The target was a bacterial acyl carrier protein.

Target sequence: MSNVVSTEILEKVKTIVSGHLGKPVEEIKQESSITGDLGADSLDIVELIMALEQEFHCEIPDEAAETLKTIQDVVLYVQNKVPAATSEKTAH

Starting minibinder sequence: SLEEYYERRAQEYKARLLEAEQHFQYYLGDYFPGMQNGAILAFTVFSIKRSVARFRRFARSMSPGASRLLLNLMDDYLNYREYARLRDLARQ

Backbone model:
Amino acid sequence: MSNVVSTEILEKVKTIVSGHLGKPVEEIKQESSITGDLGADSLDIVELIMALEQEFHCEIPDEAAETLKTIQDVVLYVQNKVPAATSEKTAH
Amino acid sequence: SLEEYYERRAQEYKARLLEAEQHFQYYLGDYFPGMQNGAILAFTVFSIKRSVARFRRFARSMSPGASRLLLNLMDDYLNYREYARLRDLARQ
Repeated sequence: MSNVVSTEILEKVKTIVSGHLGKPVEEIKQESSITGDLGADSLDIVELIMALEQEFHCEIPDEAAETLKTIQDVVLYVQNKVPAATSEKTAH
Repeated sequence: SLEEYYERRAQEYKARLLEAEQHFQYYLGDYFPGMQNGAILAFTVFSIKRSVARFRRFARSMSPGASRLLLNLMDDYLNYREYARLRDLARQ
């Protein structure tokens, strides 16, 4: 329907990024470029991706990781990987 | 300050690691066909964190140039992590 960003996931992503890049959380916006605005280098990105995979129990393959330029990109990607289903409490 | 010293040392080892990444295709390209430098870096960081002993054996199974690159990378990564840890402790 729409690209509505989950506030819960956004805050978790901001916290992870803040801890890994040493930026105050208040400097991190949805539109912040991870490399351009936040200054992440190649190692930062590797460690951020690993931290995100661990927090959200998902896999972020290299092809996907390359497309994640902003905080919003990360949040939307993770949001789409969280299993759907609060409307369906039990599957088979 | 002690925090500033540890931060500077961490950044020195990170810089050595990022410089080594520039040579990945030349030394490692045939071992990781189709993988870009960022993906190779992710693999090596993950492998080191899982087991230093296994990563050391893996690196030693390669050609002399590739082996030297990976073993130096491992040492630089481990030093980076240790100085980053000391920096964080000094902030407390």

All structures and binding effects here were computed, and would need confirming by experiment.

## Design 1

With Leu18Phe, the binder's predicted association with the target deteriorated sharply. Leu18, in binder helix 1, had rested against the target's Asp41 and Ser42, and the variant could not be placed reliably. The rigid aromatic ring may have been too bulky for the space that leucine occupied.

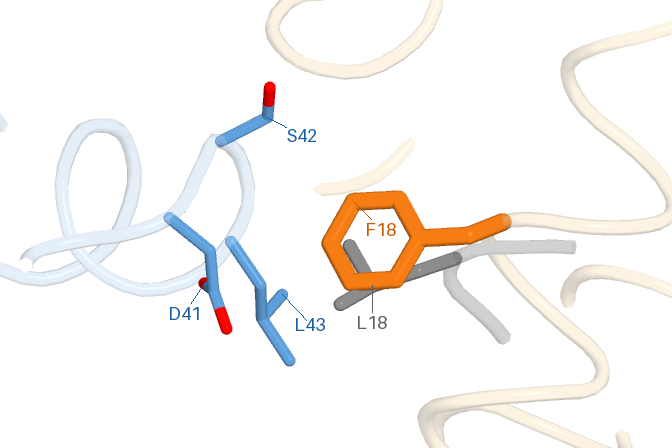
Leu18Phe beside target Asp41, Ser42 and Leu43, with the old side chain in gray, the new one in orange and target residues in blue. Each close-up shows one of several predicted models, with close polar atoms joined by dashes; the discussion ignores those that don't recur across predictions.

## Design 2

Adding Ala42Val to the starting binder was predicted to make binding much weaker. Ala42, in binder helix 2, had touched the target's Val46, but the variant gave no trustworthy bound arrangement. Valine branches next to the backbone, which may have crowded this site or strained the helix.

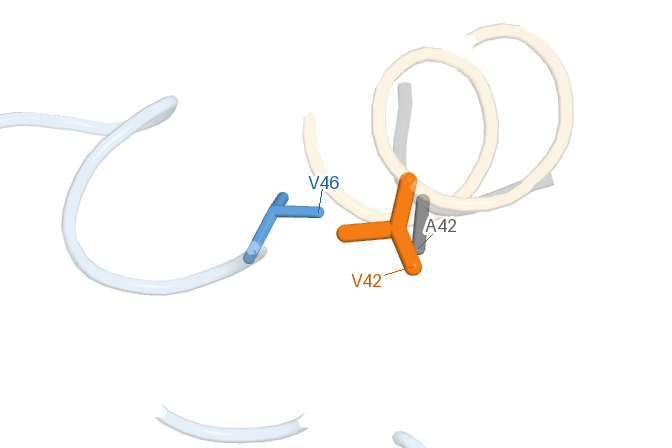
Ala42Val laid onto the parent's pose, next to target Val46.

## Design 3

Following Gly38Leu, the target was predicted to be bound far better than by the parent sequence. Gly38, in binder helix 2, had only grazed the target's Val46, whereas leucine settled against target Ser42 and Ile45. It probably filled vacant space with nonpolar surface, and may also have steadied the helix. This design became the parent sequence.

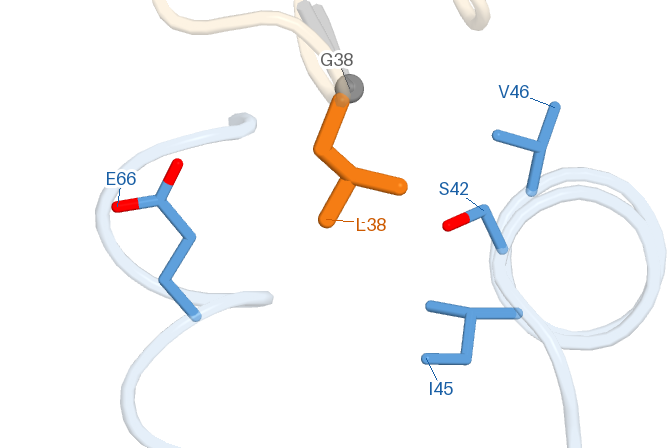
Gly38Leu among target Ser42, Ile45, Val46 and Glu66.

## Design 4

When Leu17Val + Gln36Ser + Lys49Arg was introduced, the prediction was tighter binding. In binder helix 1, Val17 retained the contact with target Leu43. In a binder loop, Ser36 formed a hydrogen bond to target Glu66, which glutamine had hardly touched. In helix 2, Arg49 stayed against target Met50 and added a salt bridge to target Glu47, which also gained a hydrogen bond from the binder's Tyr80. Better pairing with acidic side chains plausibly helped, though no substitution could be credited alone. All three were carried forward.

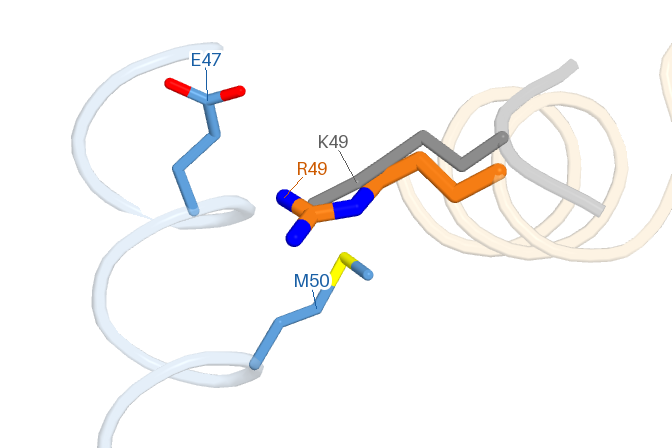
Lys49Arg with target Glu47 and Met50.

## Design 5

After Lys14Glu, computed binding was far worse than that of the parent sequence. Lys14, in binder helix 1, had formed salt bridges with target Asp41 and Asp44. Glutamate still touched target Leu43 but put a negative charge beside those aspartates, probably turning attraction into repulsion. The binder's Tyr80 also lost its hydrogen bond to target Glu47.

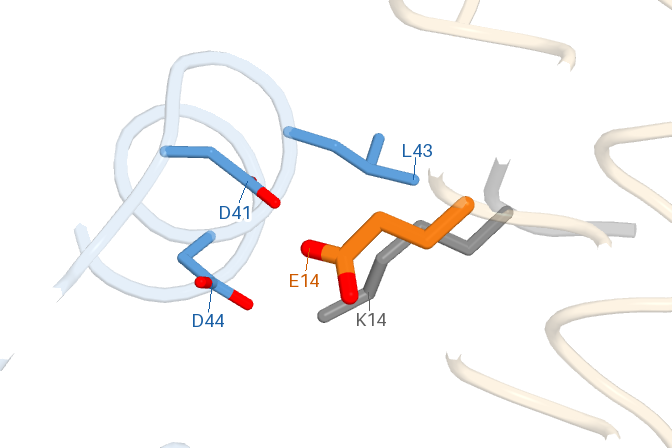
Lys14Glu near target Asp41, Leu43 and Asp44.

## Design 6

With Ala42Ile, the modelled association deteriorated. Isoleucine traded alanine's contact with target Val46 for contacts with target Ile49 and Asp62, and the binder's Tyr80 gained packing against target Glu47. These additions did not explain the decline. Since isoleucine, like valine, branches next to the backbone, that shape seemed a poor fit here.

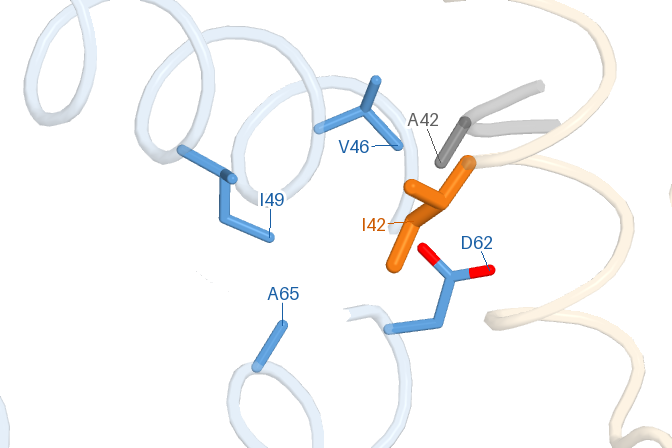
Ala42Ile among target Val46, Ile49, Asp62 and Ala65.

## Design 7

Adding Lys14Gln + Leu38Phe + Leu41Ala was expected to weaken binding greatly, and no dependable complex emerged. In the parent, Lys14 had paired with the target's aspartates, Leu38 had covered target Ser42 and Ile45, and Leu41, also in helix 2, had met target Ser42 and Val46. Losing a charge while reshaping this nonpolar patch was the likely cause, but the effects could not be separated.

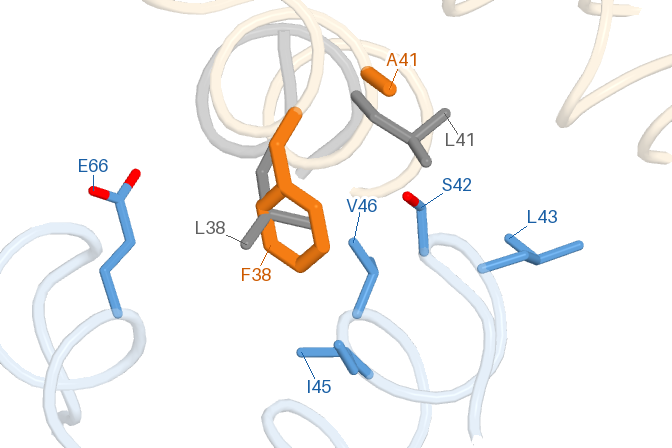
Leu38Phe and Leu41Ala laid onto the parent's pose, with target Ser42, Leu43, Ile45, Val46 and Glu66.

## Design 8

Following Leu41Ile + Val45Leu + Tyr77His, predicted binding fell far below that of the parent sequence. Binder Ile41 only skimmed target Ser42 and Val46, and Leu45, further along helix 2, kept target Val46 but lost Met50. In binder helix 4, Tyr77 had lain against target Leu43 and hydrogen-bonded to Glu47, while the shorter histidine scarcely reached either.

Elsewhere, binder Phe46 gained packing against target Met50, but binder Lys14, Leu18 and Tyr80 all gave up contacts. Together, the substitutions appeared to loosen the fit across the interface.

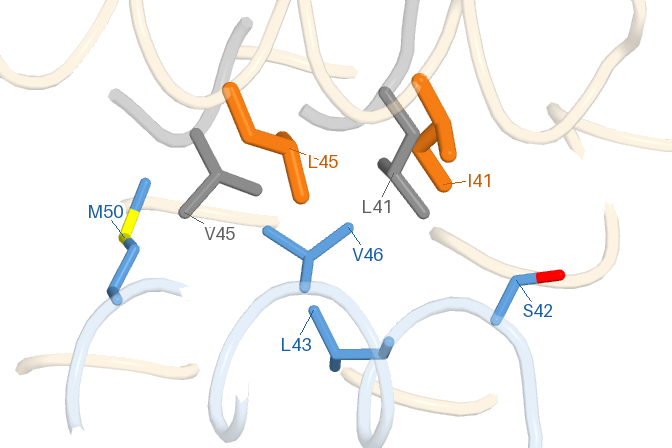
Val45Leu and Leu41Ile with target Ser42, Leu43, Val46 and Met50.

## Design 9

When Val17Tyr + Leu18Thr + Glu21Arg was introduced, computed binding became much looser and the binder's placement uncertain. These helix 1 residues had been in contact with the target, Val17 with its Leu43, Leu18 with its Asp41 and Ser42, and Glu21 through a hydrogen bond to its Ser42. Extra bulk at 17, a shorter polar group at 18 or the loss of an acceptor at 21 could each have contributed.

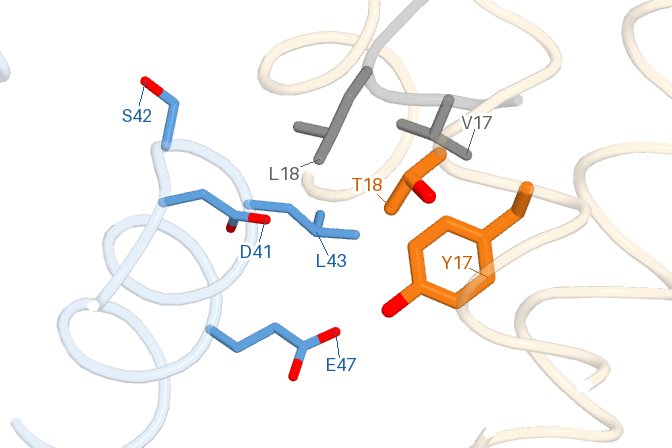
Leu18Thr and Val17Tyr with target Asp41, Ser42, Leu43 and Glu47.

## Design 10

Modelled binding after Lys14Asn + Glu21Asp + Ala42Gly was far poorer than that of the parent sequence, with no reliable geometry to inspect. Each substitution cut back a binder side chain that had reached the target, at its Asp41 and Asp44, its Ser42 and its Val46, respectively. Lost reach and charge, along with glycine's flexibility in a helix, were plausible causes.

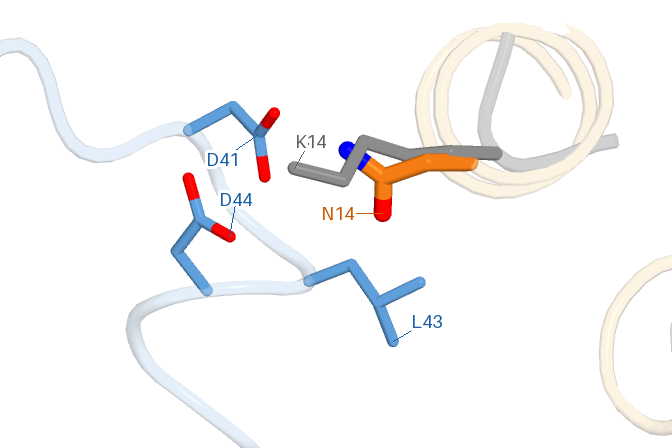
Lys14Asn laid onto the parent's pose, near target Asp41, Leu43 and Asp44.

## Design 11

With Tyr77Glu, the predicted association deteriorated severely. The binder lost the ring that had covered target Leu43 and the hydrogen bond to target Glu47, and its Tyr80 stopped bonding to Glu47 as well. The new carboxylate sat close to that same acidic residue, so repulsion probably compounded the lost packing.

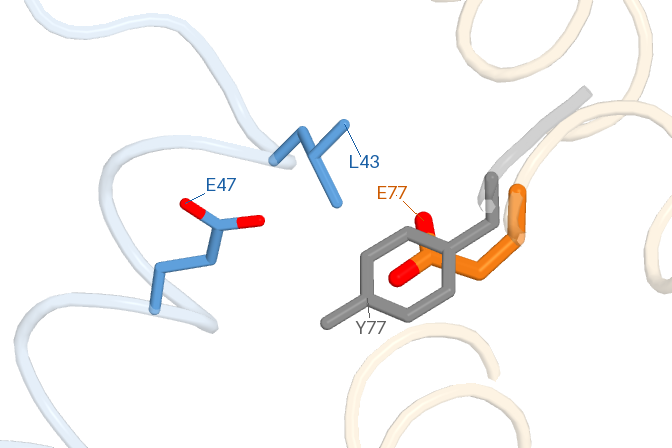
Tyr77Glu beside target Leu43 and Glu47.

## Design 12

Adding Ala39Tyr + Val45His + Arg49Leu to binder helix 2 was predicted to make binding much weaker. Tyr39 touched target Asp62, as alanine had, and His45 kept target Val46 and Met50 while also meeting Glu47. Leu49 retained target Met50 but gave up the salt bridge to Glu47, and the binder's Tyr77 lost its hydrogen bond there. Removing partners from this glutamate while setting a polar ring against nonpolar residues may have caused the decline.

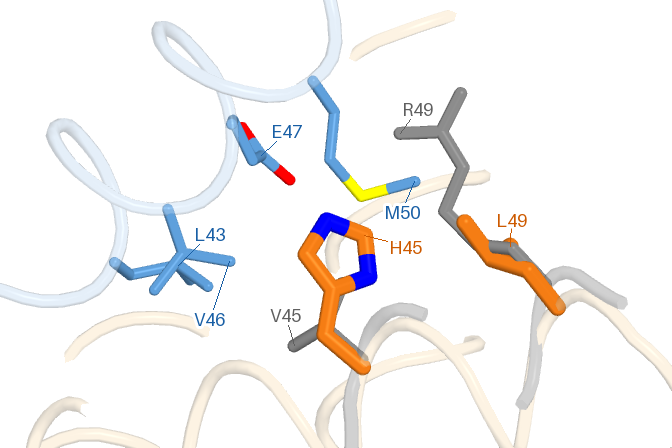
Val45His and Arg49Leu with target Leu43, Val46, Glu47 and Met50.

## Design 13

Following Val17Ile, the target was expected to be bound about as well as by the parent sequence, which was retained. Isoleucine, though larger than valine, made only glancing contact with target Leu43, and the binder's Tyr80 lost its hydrogen bond to target Glu47. This suggested that position 17 tolerated modest aliphatic changes, and that losing the Tyr80 bond did not by itself explain the declines in other designs.

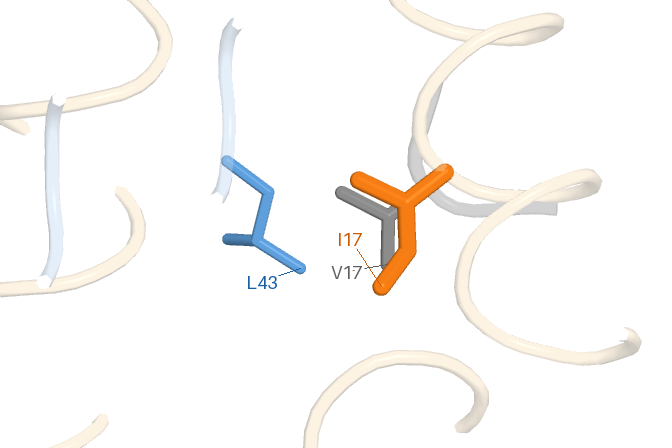
Val17Ile next to target Leu43.

## Design 14

When Lys14Asn was introduced alone, the prediction was looser binding. Asparagine stayed against target Leu43 and hydrogen-bonded to target Asp41, but the salt bridges to Asp41 and Asp44 disappeared, as did binder Tyr80's bond to target Glu47. A neutral amide apparently could not replace the positive charge, although it cost less than glutamate had.

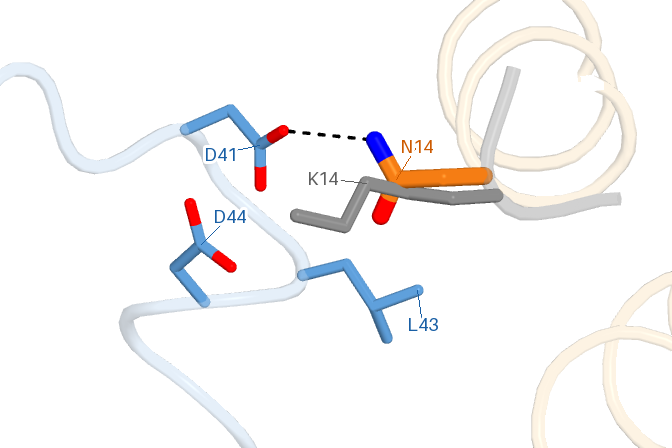
Lys14Asn with target Asp41, Leu43 and Asp44.

## Design 15

After Leu18Gln + Leu38Tyr + Leu41Met, computed binding was much worse than that of the parent sequence. Binder Gln18 kept target Asp41, Met41 kept target Val46, and Tyr38 spread over target Ile45, Val46, Asp62, Ala65 and Glu66. However, each leucine had pressed against target Ser42 and none of the replacements did, and the binder's Tyr80 again lost its hydrogen bond. A close fit around that serine seemed to matter more than broader contact elsewhere.

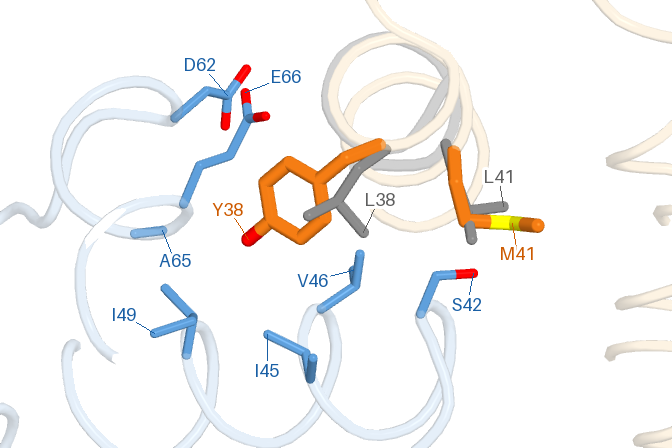
Leu38Tyr and Leu41Met among target Ser42, Ile45, Val46, Ile49, Asp62, Ala65 and Glu66.

## Design 16

With Lys14Pro + Leu18His + Val45Trp, the modelled association deteriorated steeply, leaving no credible bound structure. Proline removed the charge facing target Asp41 and Asp44 and may have distorted helix 1. Histidine replaced the leucine beside target Ser42 with a polar ring, and tryptophan was perhaps too large for valine's place against target Val46 and Met50. Their individual shares remained unknown.

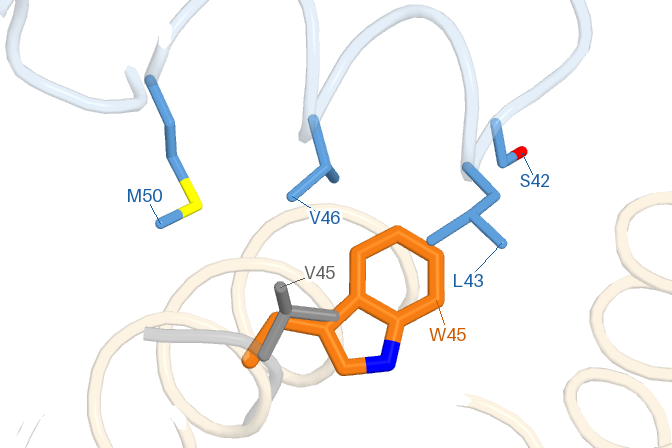
Val45Trp laid onto the parent's pose, with target Ser42, Leu43, Val46 and Met50.

## Design 17

Adding Ala42Arg + Phe46Lys + Ser63Pro was predicted to make binding tighter. Binder Arg42 preserved the contact with target Val46, formed salt bridges with target Glu53 and Asp62, and hydrogen-bonded to the backbone of target Ile60. Also in helix 2, Lys46 lay against target Met50, which phenylalanine had only brushed in the parent, and paired with target Glu53. Binder position 63, in a loop, made no lasting target contact before or after.

Long, flexible, positive side chains seemed to suit this region by crossing nonpolar surface to reach acidic groups, though no substitution was tested alone. All three entered the parent sequence.

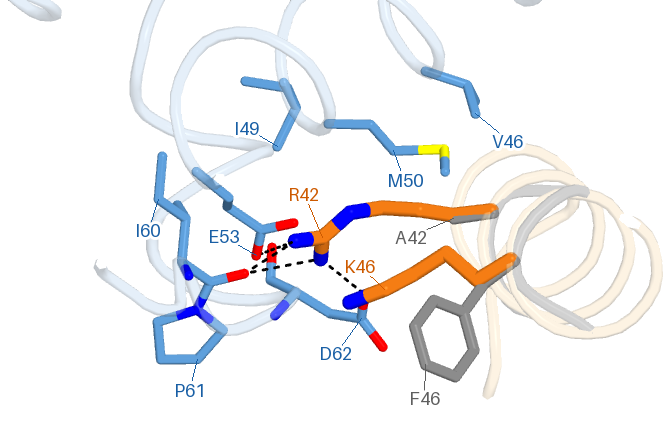
Ala42Arg and Phe46Lys with target Val46, Ile49, Met50, Glu53, Ile60, Pro61 and Asp62.

## Design 18

Following Lys14Met, the target was predicted to be bound less well than by the new parent sequence. Methionine leaned on target Leu43, giving up lysine's packing against target Asp41 and its salt bridges to Asp41 and Asp44. As the side chains are of similar size, this again pointed to charge as the useful feature.

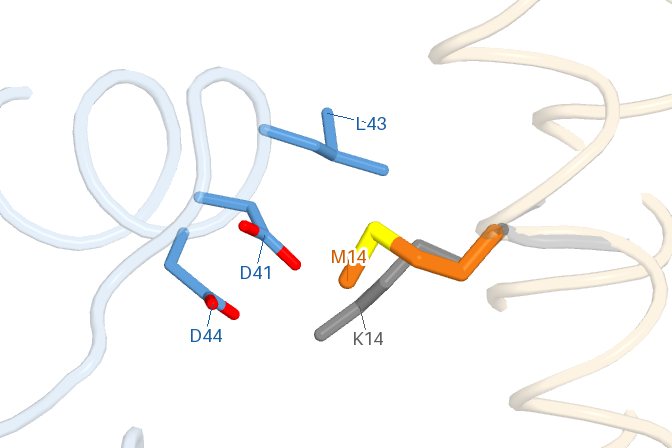
Lys14Met near target Asp41, Leu43 and Asp44.

## Design 19

When Leu41Phe was introduced, modelled binding became looser. The ring kept target Ser42 and Val46 and added Leu43. However, binder Leu38 lost target Ser42, and the packing of binder Lys14 moved from target Asp41 to Leu43. The larger side chain may have gained its contact by displacing others.

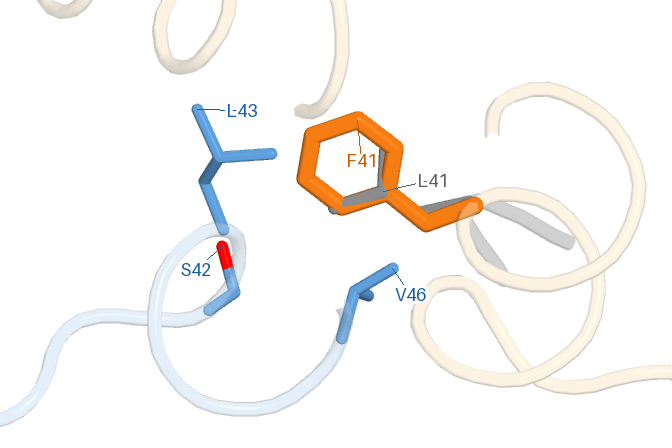
Leu41Phe against target Ser42, Leu43 and Val46.

## Final sequence

Design 17 ranked best overall, with a confidently modelled interface and far better predicted binding than the start. It carried Leu17Val + Gln36Ser + Gly38Leu + Ala42Arg + Phe46Lys + Lys49Arg + Ser63Pro.

Final binder sequence: SLEEYYERRAQEYKARVLEAEQHFQYYLGDYFPGMSNLAILRFTVKSIRRSVARFRRFARSMPPGASRLLLNLMDDYLNYREYARLRDLARQ

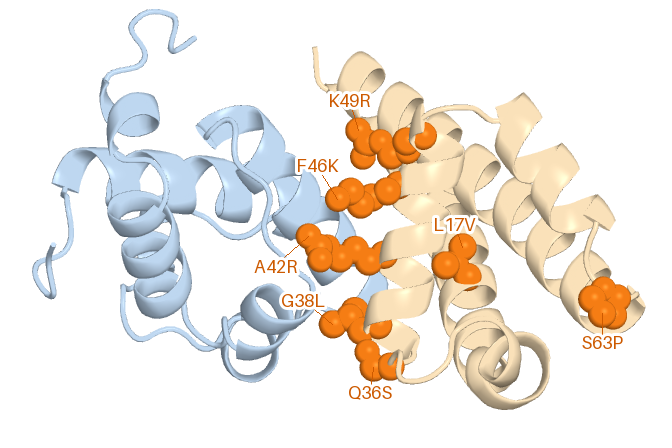
The final complex, with the target in pale blue, the binder in pale orange and side chains that differ from the start as orange spheres.

## What the target favored

The predictions favored a closely fitted aliphatic center over target Ser42, Leu43, Ile45, Val46 and Met50. The binder supplied it with leucines at 18, 38 and 41, valine at 45, and valine or isoleucine at 17. Only Leu38 was isolated as an improvement. Binder Tyr77 and Tyr80 joined packing against target Leu43 with hydrogen bonds to target Glu47, though the Tyr80 bond appeared dispensable.

Around that center, the predictions favored positive charge facing the target's acids: binder Lys14 for Asp41 and Asp44, binder Arg42 for Glu53 and Asp62, and binder Lys46 for Glu53. Binder Glu21 and Ser36 provided hydrogen bonds to target Ser42 and Glu66, respectively. Binder Arg49 still rested on target Met50 in the final model, without its earlier salt bridge.

The predictions disfavored neutral or acidic residues at binder position 14, glutamate at 77, valine or isoleucine at 42, and phenylalanine at 18 or 41. Added contacts did not pay off when they came with looser packing around the target's Ser42.